A histidine on a helix of the target, with leucine and alanine a turn away and lysines on either flank, marks the site this nanobody is modelled against. The target is a bacterial phage ABA sandwich domain-containing protein, possibly just one domain of it.

Target sequence: MPEQFNFEKSFPAITEWVHSHGWIEIGQTDEEQSFIRAIDEGGLVWEGKSGYPSLDHALLAMEKALKKWGEENG

Starting nanobody: QVQLQESGGGLVQAGGSLRLSCAASGSTVEDNFITWYRQAPGKQREWVATMFPEDLTDYASSVEGRFTLSRDNAKNTVYLQMNSLKPEDTAVYYCNLEEDYPDYWGQGTQVTVSS

Structure prediction before any mutation:
Amino acid sequence: MPEQFNFEKSFPAITEWVHSHGWIEIGQTDEEQSFIRAIDEGGLVWEGKSGYPSLDHALLAMEKALKKWGEENG
Amino acid sequence: QVQLQESGGGLVQAGGSLRLSCAASGSTVEDNFITWYRQAPGKQREWVATMFPEDLTDYASSVEGRFTLSRDNAKNTVYLQMNSLKPEDTAVYYCNLEEDYPDYWGQGTQVTVSS
């Protein structure tokens, strides 16, 4: 995490996603399910791995994926 | 094709130091997540440290303060500097490169720390 708490500054692509396009889910009900997902009204747009070393790693993976999604779909 | 080559492992006495290298081809270490894992015989693979873009790093609590990641973008290589080594650091160390879809793995380099 950055030295100052500012989620939206640290995760601009996730922020844009949740404000303007869809929502996200974090968590799983079994070890085989993805831990983190990005979803819109059309369904699943991106899903991560079933586990990460930390929550920060999972969020950074989604941020990278949604940044790429925005560049390809913007 | 993405390929990873680990190097720098060896035998060292407790308290000593080693520097591991993970050299990549076919993808960039600057833009992707580079993770070191280790696996001792009979143990599950353990996360050690991750280098993210823009010099952001994270470490397992067991190695924090002793191990340091660095990156040389011109050589497309990530380094793991391991100081104050302990016998419990003995393991095969694997480099992982995480792109959007597939992860890529090196074949590993053996680190042995004698007491």
């Amino acid at each position: 995490m950055p030295e100052q708490f500012n989620f939206e500054k640290s995760f601009p692509a996730i922020t844009e996603w949740v404000h303007s396009h869809g929502w996200i889910e974090i968590g799983q009900t079994d070890e085989e399910q993805s831990f983190i997902r990005a979803i819109d009204e059309g369904g699943l747009v991106w899903e991560g791995k079933s586990g990460y070393p930390s929550l920060d790693h999972a969020l950074l993976a989604m941020e990278k994926a949604l940044k790429k999604w925005g560049e390809e779909n913007g | 094709q993405v390929q990873l080559q680990e190097s720098g492992g060896g035998l060292v006495q407790a308290g000593g130091s080693l520097r591991l290298s993970c050299a990549a081809s076919g993808s960039t270490v600057e833009d992707n997540f580079i993770t070191w894992y280790r696996q001792a015989p009979g143990k599950q693979r353990e996360w050690v440290a991750t280098m993210f873009p823009e010099d952001l790093t994270d470490y397992a609590s067991s190695v924090e303060g002793r191990f340091t990641l660095s990156r040389d973008n011109a050589k497309n290589t990530v380094y793991l500097q391991m100081n104050s080594l302990k016998p419990e650091d003995t393991a095969v160390y694997y480099c992982n490169l995480e792109e959007d879809y597939p992860d890529y793995w090196g074949q590993g380099t053996q680190v042995t720390v004698s007491s």

All structures and binding effects here are computed rather than measured. Numbering runs sequentially along each chain, not by an antibody scheme.

At the start, the binder's Phe33 in CDR1 and Thr50 and Phe52 in CDR2 gather around target His57, while Glu98 and Asp103 in CDR3 form salt bridges with target Lys49. Each variant is made from the running best, initially this design.

The F52Y variant is predicted to engage the target about as strongly as the running best does. Tyrosine keeps phenylalanine's packing against target His57 and Leu60 and adds a hydrogen bond to the histidine, while a backbone hydrogen bond to target Lys64 passes from binder Glu98 to Asp31. The added bond may only repay the cost of shedding water. Phenylalanine stays.

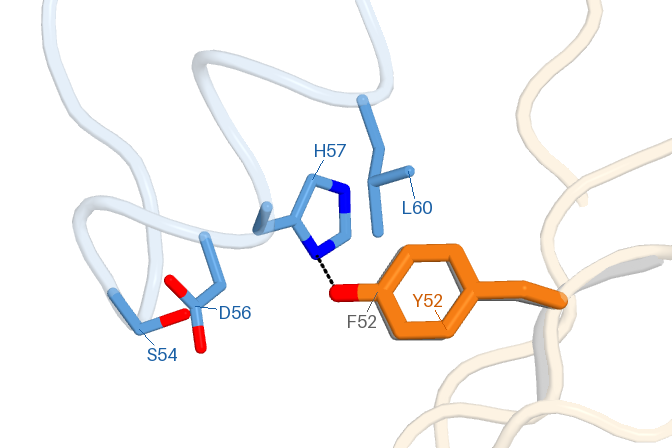
F52Y, with the old side chain gray, the new one orange, and target Ser54, Asp56, His57 and Leu60 blue. In every panel, a dashed line is a polar contact in that particular model; the text follows the consensus of the predictions, so the two can differ.

Introducing D58G leaves predicted affinity essentially unchanged. This CDR2 aspartate only grazes target Ser54, and glycine makes no lasting contact, so there seems little to lose. The backbone bond to target Lys64 again moves to binder Asp31, and the mutation is not kept.

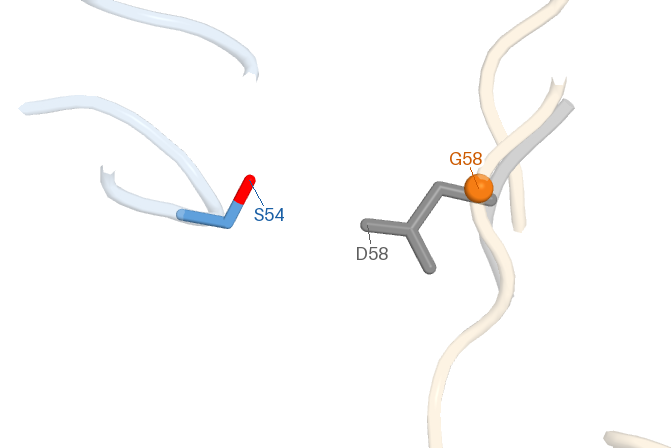
D58G beside target Ser54.

After F52N, the binder shows a large predicted loss in affinity. The ring that lay against target His57 and Leu60 is gone, and the complex can no longer be modelled reliably. Asparagine is probably too small and polar to cover that surface.

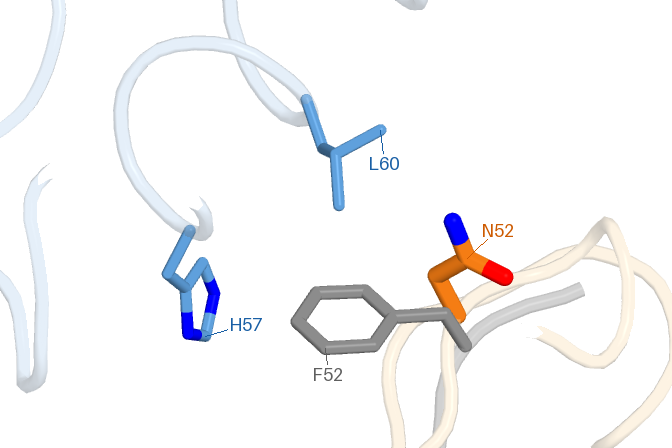
F52N with target His57 and Leu60.

With T50N, predicted binding goes down. The binder's threonine rests against target His57, whereas asparagine only brushes it and target Pro53. A compact, branched side chain with a methyl group apparently fits beside the imidazole better than an amide does.

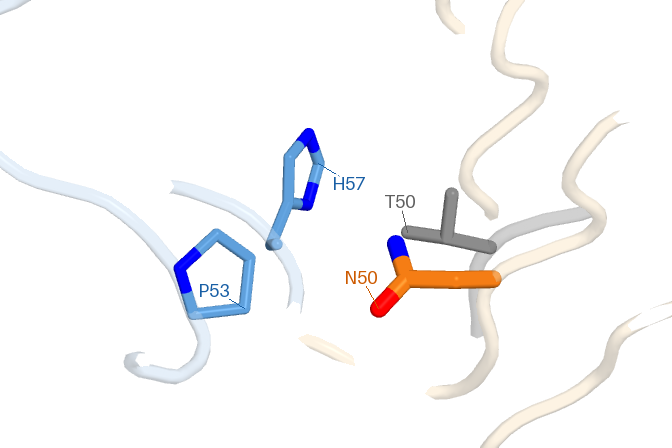
T50N with target Pro53 and His57.

It would seem that N32D+F33Y+F52Q+D58G leaves predicted affinity far lower. No dependable binding mode emerges. Beforehand, binder Asn32 hydrogen-bonds to target Lys64, and binder Phe33 lies across target His57, Leu60, Ala61 and Lys64. Losing the ring at binder position 52 is a plausible cause, but the CDR1 mutations could matter as much.

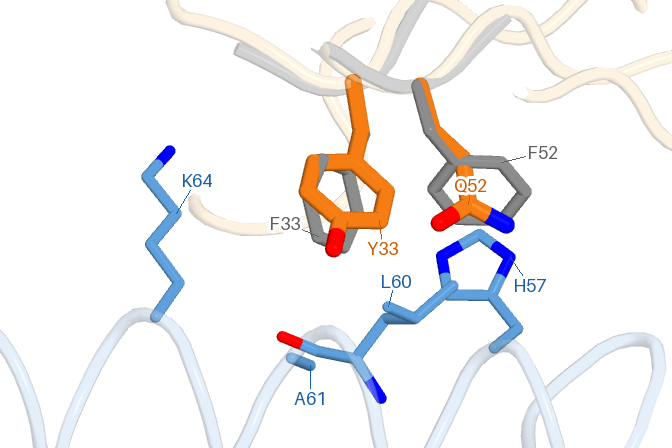
F33Y and F52Q laid onto the earlier design's pose, with target His57, Leu60, Ala61 and Lys64.

If T50S+F52Y+E98Y+D103W goes in, the running best is predicted to remain much the better binder. The variant has no convincing placement. Bulky aromatics replace the acids that pair with target Lys49, including the glutamate that hydrogen-bonds to target His57. Lost charge pairing or crowding could explain it, though only F52Y has been tested alone.

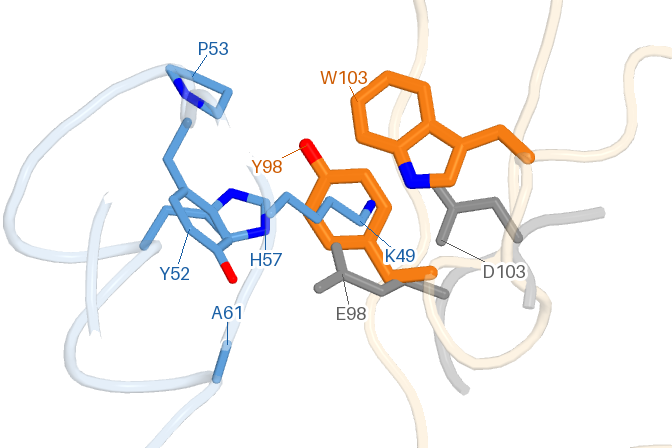
E98Y and D103W laid onto the earlier pose, with target Lys49, Tyr52, Pro53, His57 and Ala61.

The P53L variant is predicted to engage the target more strongly than the running best does. The binder's CDR2 proline makes no sustained contact, but leucine reaches target Lys64, presumably using the lysine's hydrocarbon stem as a nonpolar surface. This becomes the running best.

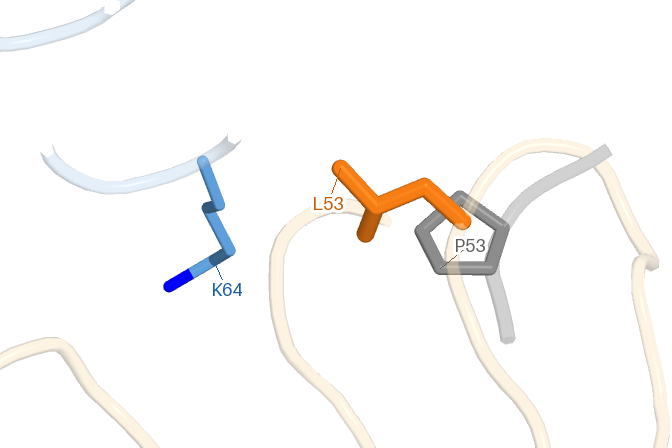
P53L beside target Lys64.

Introducing F33L sharply decreases predicted affinity. Phenylalanine spans the target helix from His57 to Lys64, and with leucine the binder finds no reliable position. Hydrophobicity alone seems insufficient, which suggests that the ring's breadth and flatness matter.

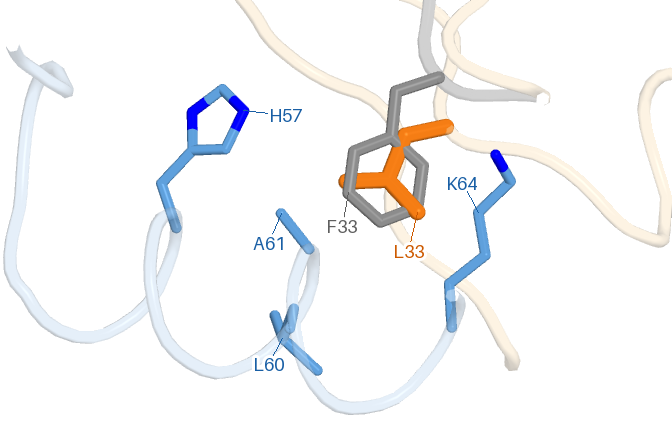
F33L with target His57, Leu60, Ala61 and Lys64.

After F52D, computed affinity falls far below that of the running best. There is no trustworthy model of the complex, but aspartate would put a short, charged group where a ring covered target His57 and Leu60. Together with the tyrosine and asparagine results, this points to an aromatic preference.

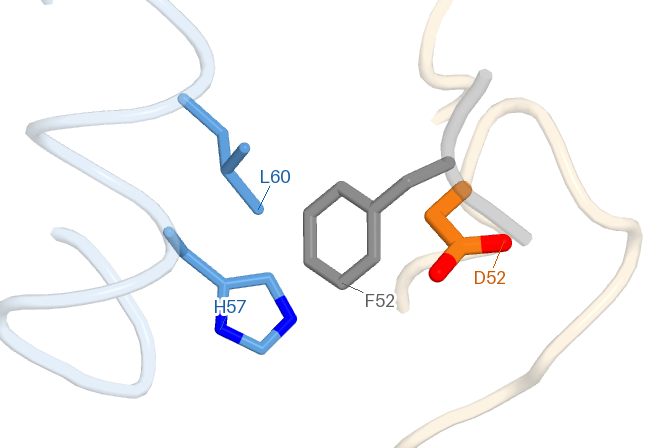
F52D with target His57 and Leu60.

With F33Q, predicted binding drops steeply. The binder's placement is again uncertain. Glutamine has length, but a flexible polar chain is probably a poor substitute for a rigid ring over target Leu60 and Ala61.

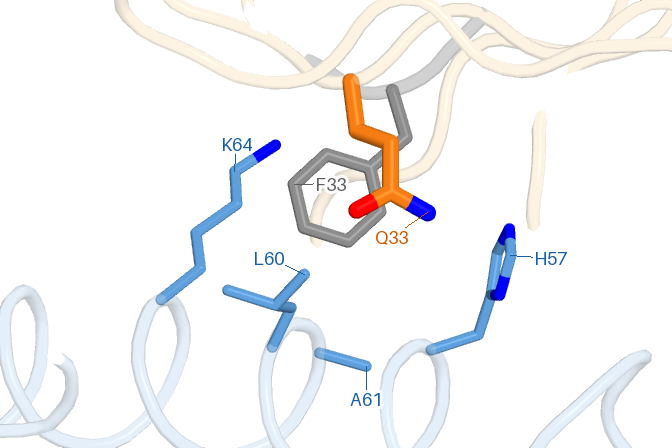
F33Q with target His57, Leu60, Ala61 and Lys64.

It would seem that I34T+T57K+D58R+Y101T leaves predicted affinity higher. Binder Arg58 forms a salt bridge with target Asp56, where the old aspartate had no steady partner. The other mutated positions have no stable target contact before or after. The charge reversal is the most visible explanation, although no variant isolates it. All four mutations are carried forward.

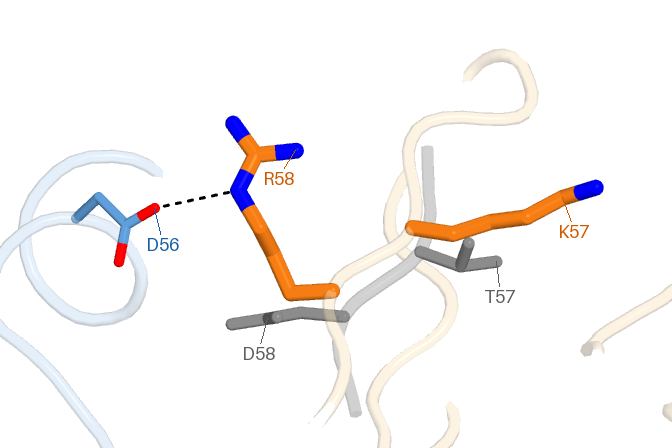
D58R and T57K with target Asp56.

If T35M is made, the running best is expected to remain the better binder. The CDR1 threonine hardly reaches target His57, and methionine packs against it, but binder Phe33 loses its own contact with that histidine. Binder Asp100 also trades a hydrogen bond to target Trp46 for salt bridges with target Lys64 and Lys68. The longer side chain seems to disturb a better arrangement, despite the new contacts.

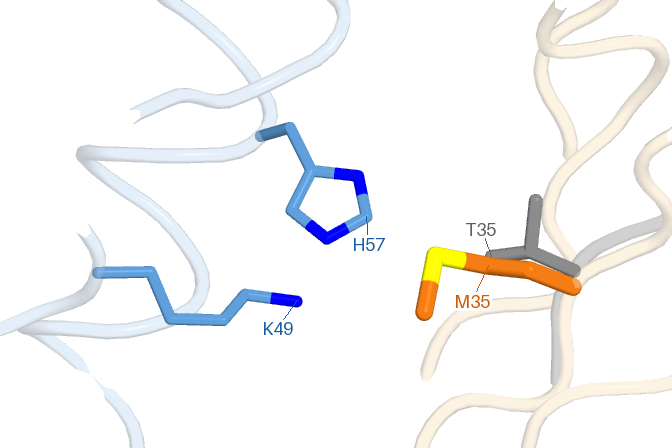
T35M with target Lys49 and His57.

The F33Y+T50S+L53F+L56F variant is predicted to engage the target far less strongly than the running best does. It yields no reliable structure for the complex. Each original side chain lies against the target helix, including binder Leu56 on target Leu60. These fairly conservative mutations may together spoil a close fit, but their effects cannot be separated.

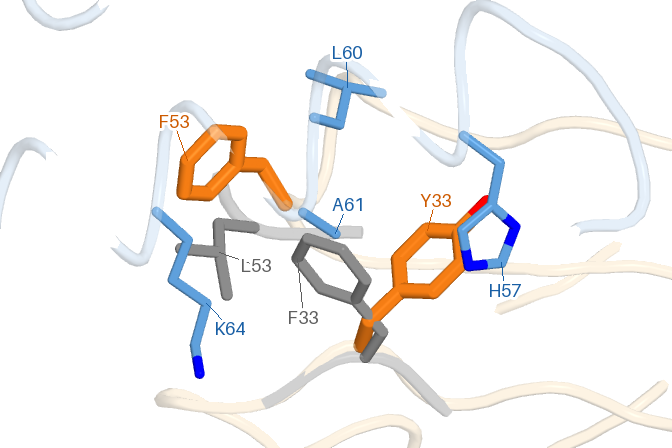
F33Y and L53F laid onto the earlier pose, with target His57, Leu60, Ala61 and Lys64.

Introducing P102V increases predicted affinity. Neither residue at this CDR3 position holds a contact with the target. However, neighbouring binder Thr101 now settles against target Gly48 and Lys49, and binder Asp31 gains a backbone hydrogen bond to target Lys64. Removing proline's backbone constraint may let the loop sit closer. This becomes the running best.

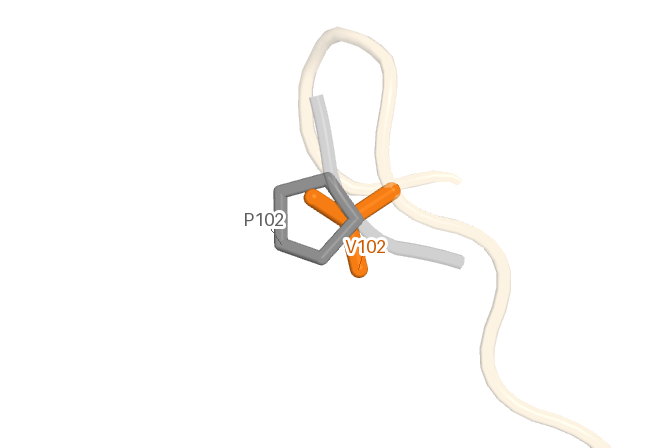
P102V, with no target residue near enough to draw.

After N32R+T50D+R58H+D100W, the binder shows a large loss in predicted affinity. The mutations replace the partners of target Lys64, His57, Asp56 and Trp46, respectively, and no clear binding mode remains. Arginine near a lysine, a possibly buried aspartate, a lost salt bridge and a bulky indole are all plausible liabilities.

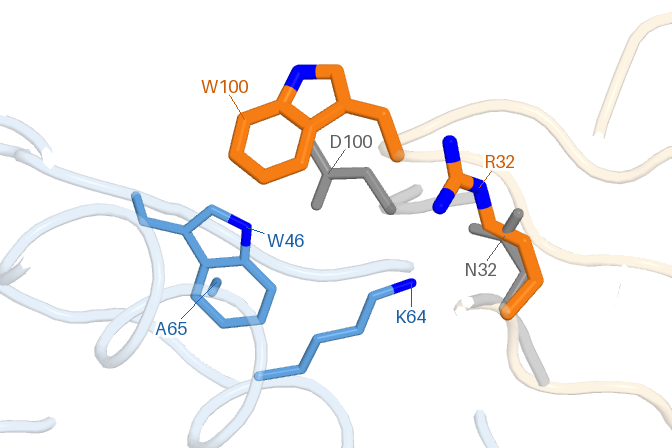
D100W and N32R laid onto the earlier pose, with target Trp46, Lys64 and Ala65.

With T28S, predicted binding stays about where it is. Neither threonine nor serine at this CDR1 position makes a persistent target contact, so the methyl group appears dispensable. The mutation is not kept.

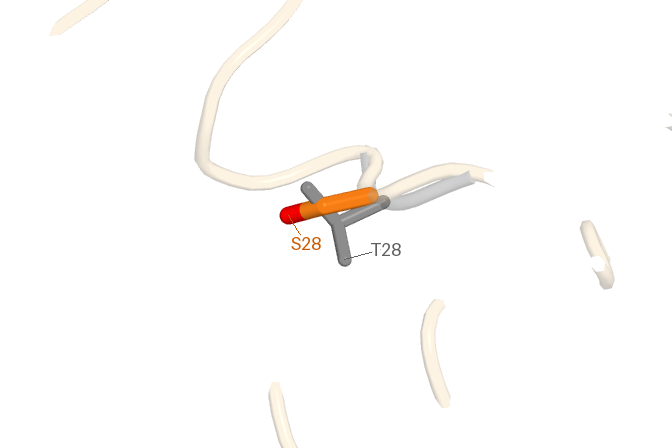
T28S, with no target residue near enough to draw.

The best design overall carries I34T+P53L+T57K+D58R+Y101T+P102V. It is predicted to bind far better than the starting nanobody, and its interface is modelled with confidence.

Final sequence: QVQLQESGGGLVQAGGSLRLSCAASGSTVEDNFTTWYRQAPGKQREWVATMFLEDLKRYASSVEGRFTLSRDNAKNTVYLQMNSLKPEDTAVYYCNLEEDTVDYWGQGTQVTVSS

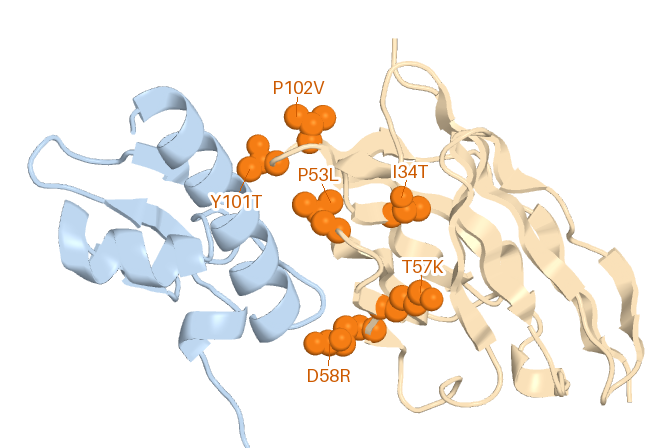
The final complex, with the target pale blue, the binder pale orange and the mutated side chains as orange spheres.

The predictions favor an aromatic core against target His57 and Leu60: phenylalanine at binder position 33, and phenylalanine or tyrosine at 52. Around it, the binder does best with compact Thr50, Leu56 against target Leu60, and Leu53 against target Lys64. Framework Trp47, never varied, rests on target Pro53.

At the rim, they favor complementary charges and hydrogen bonds: binder Glu98 and Asp103 for target Lys49, binder Arg58 for target Asp56, binder Asn32 for target Lys64, and binder Asp100 for target Trp46. Support for these comes from modelled contacts and combined mutations. Valine is preferred to proline at binder position 102, apparently because it helps CDR3 meet the target loop. The changes to avoid in the binder are giving up the ring at 33 or 52, placing asparagine at 50 or methionine at 35, and reshaping several established contacts at once.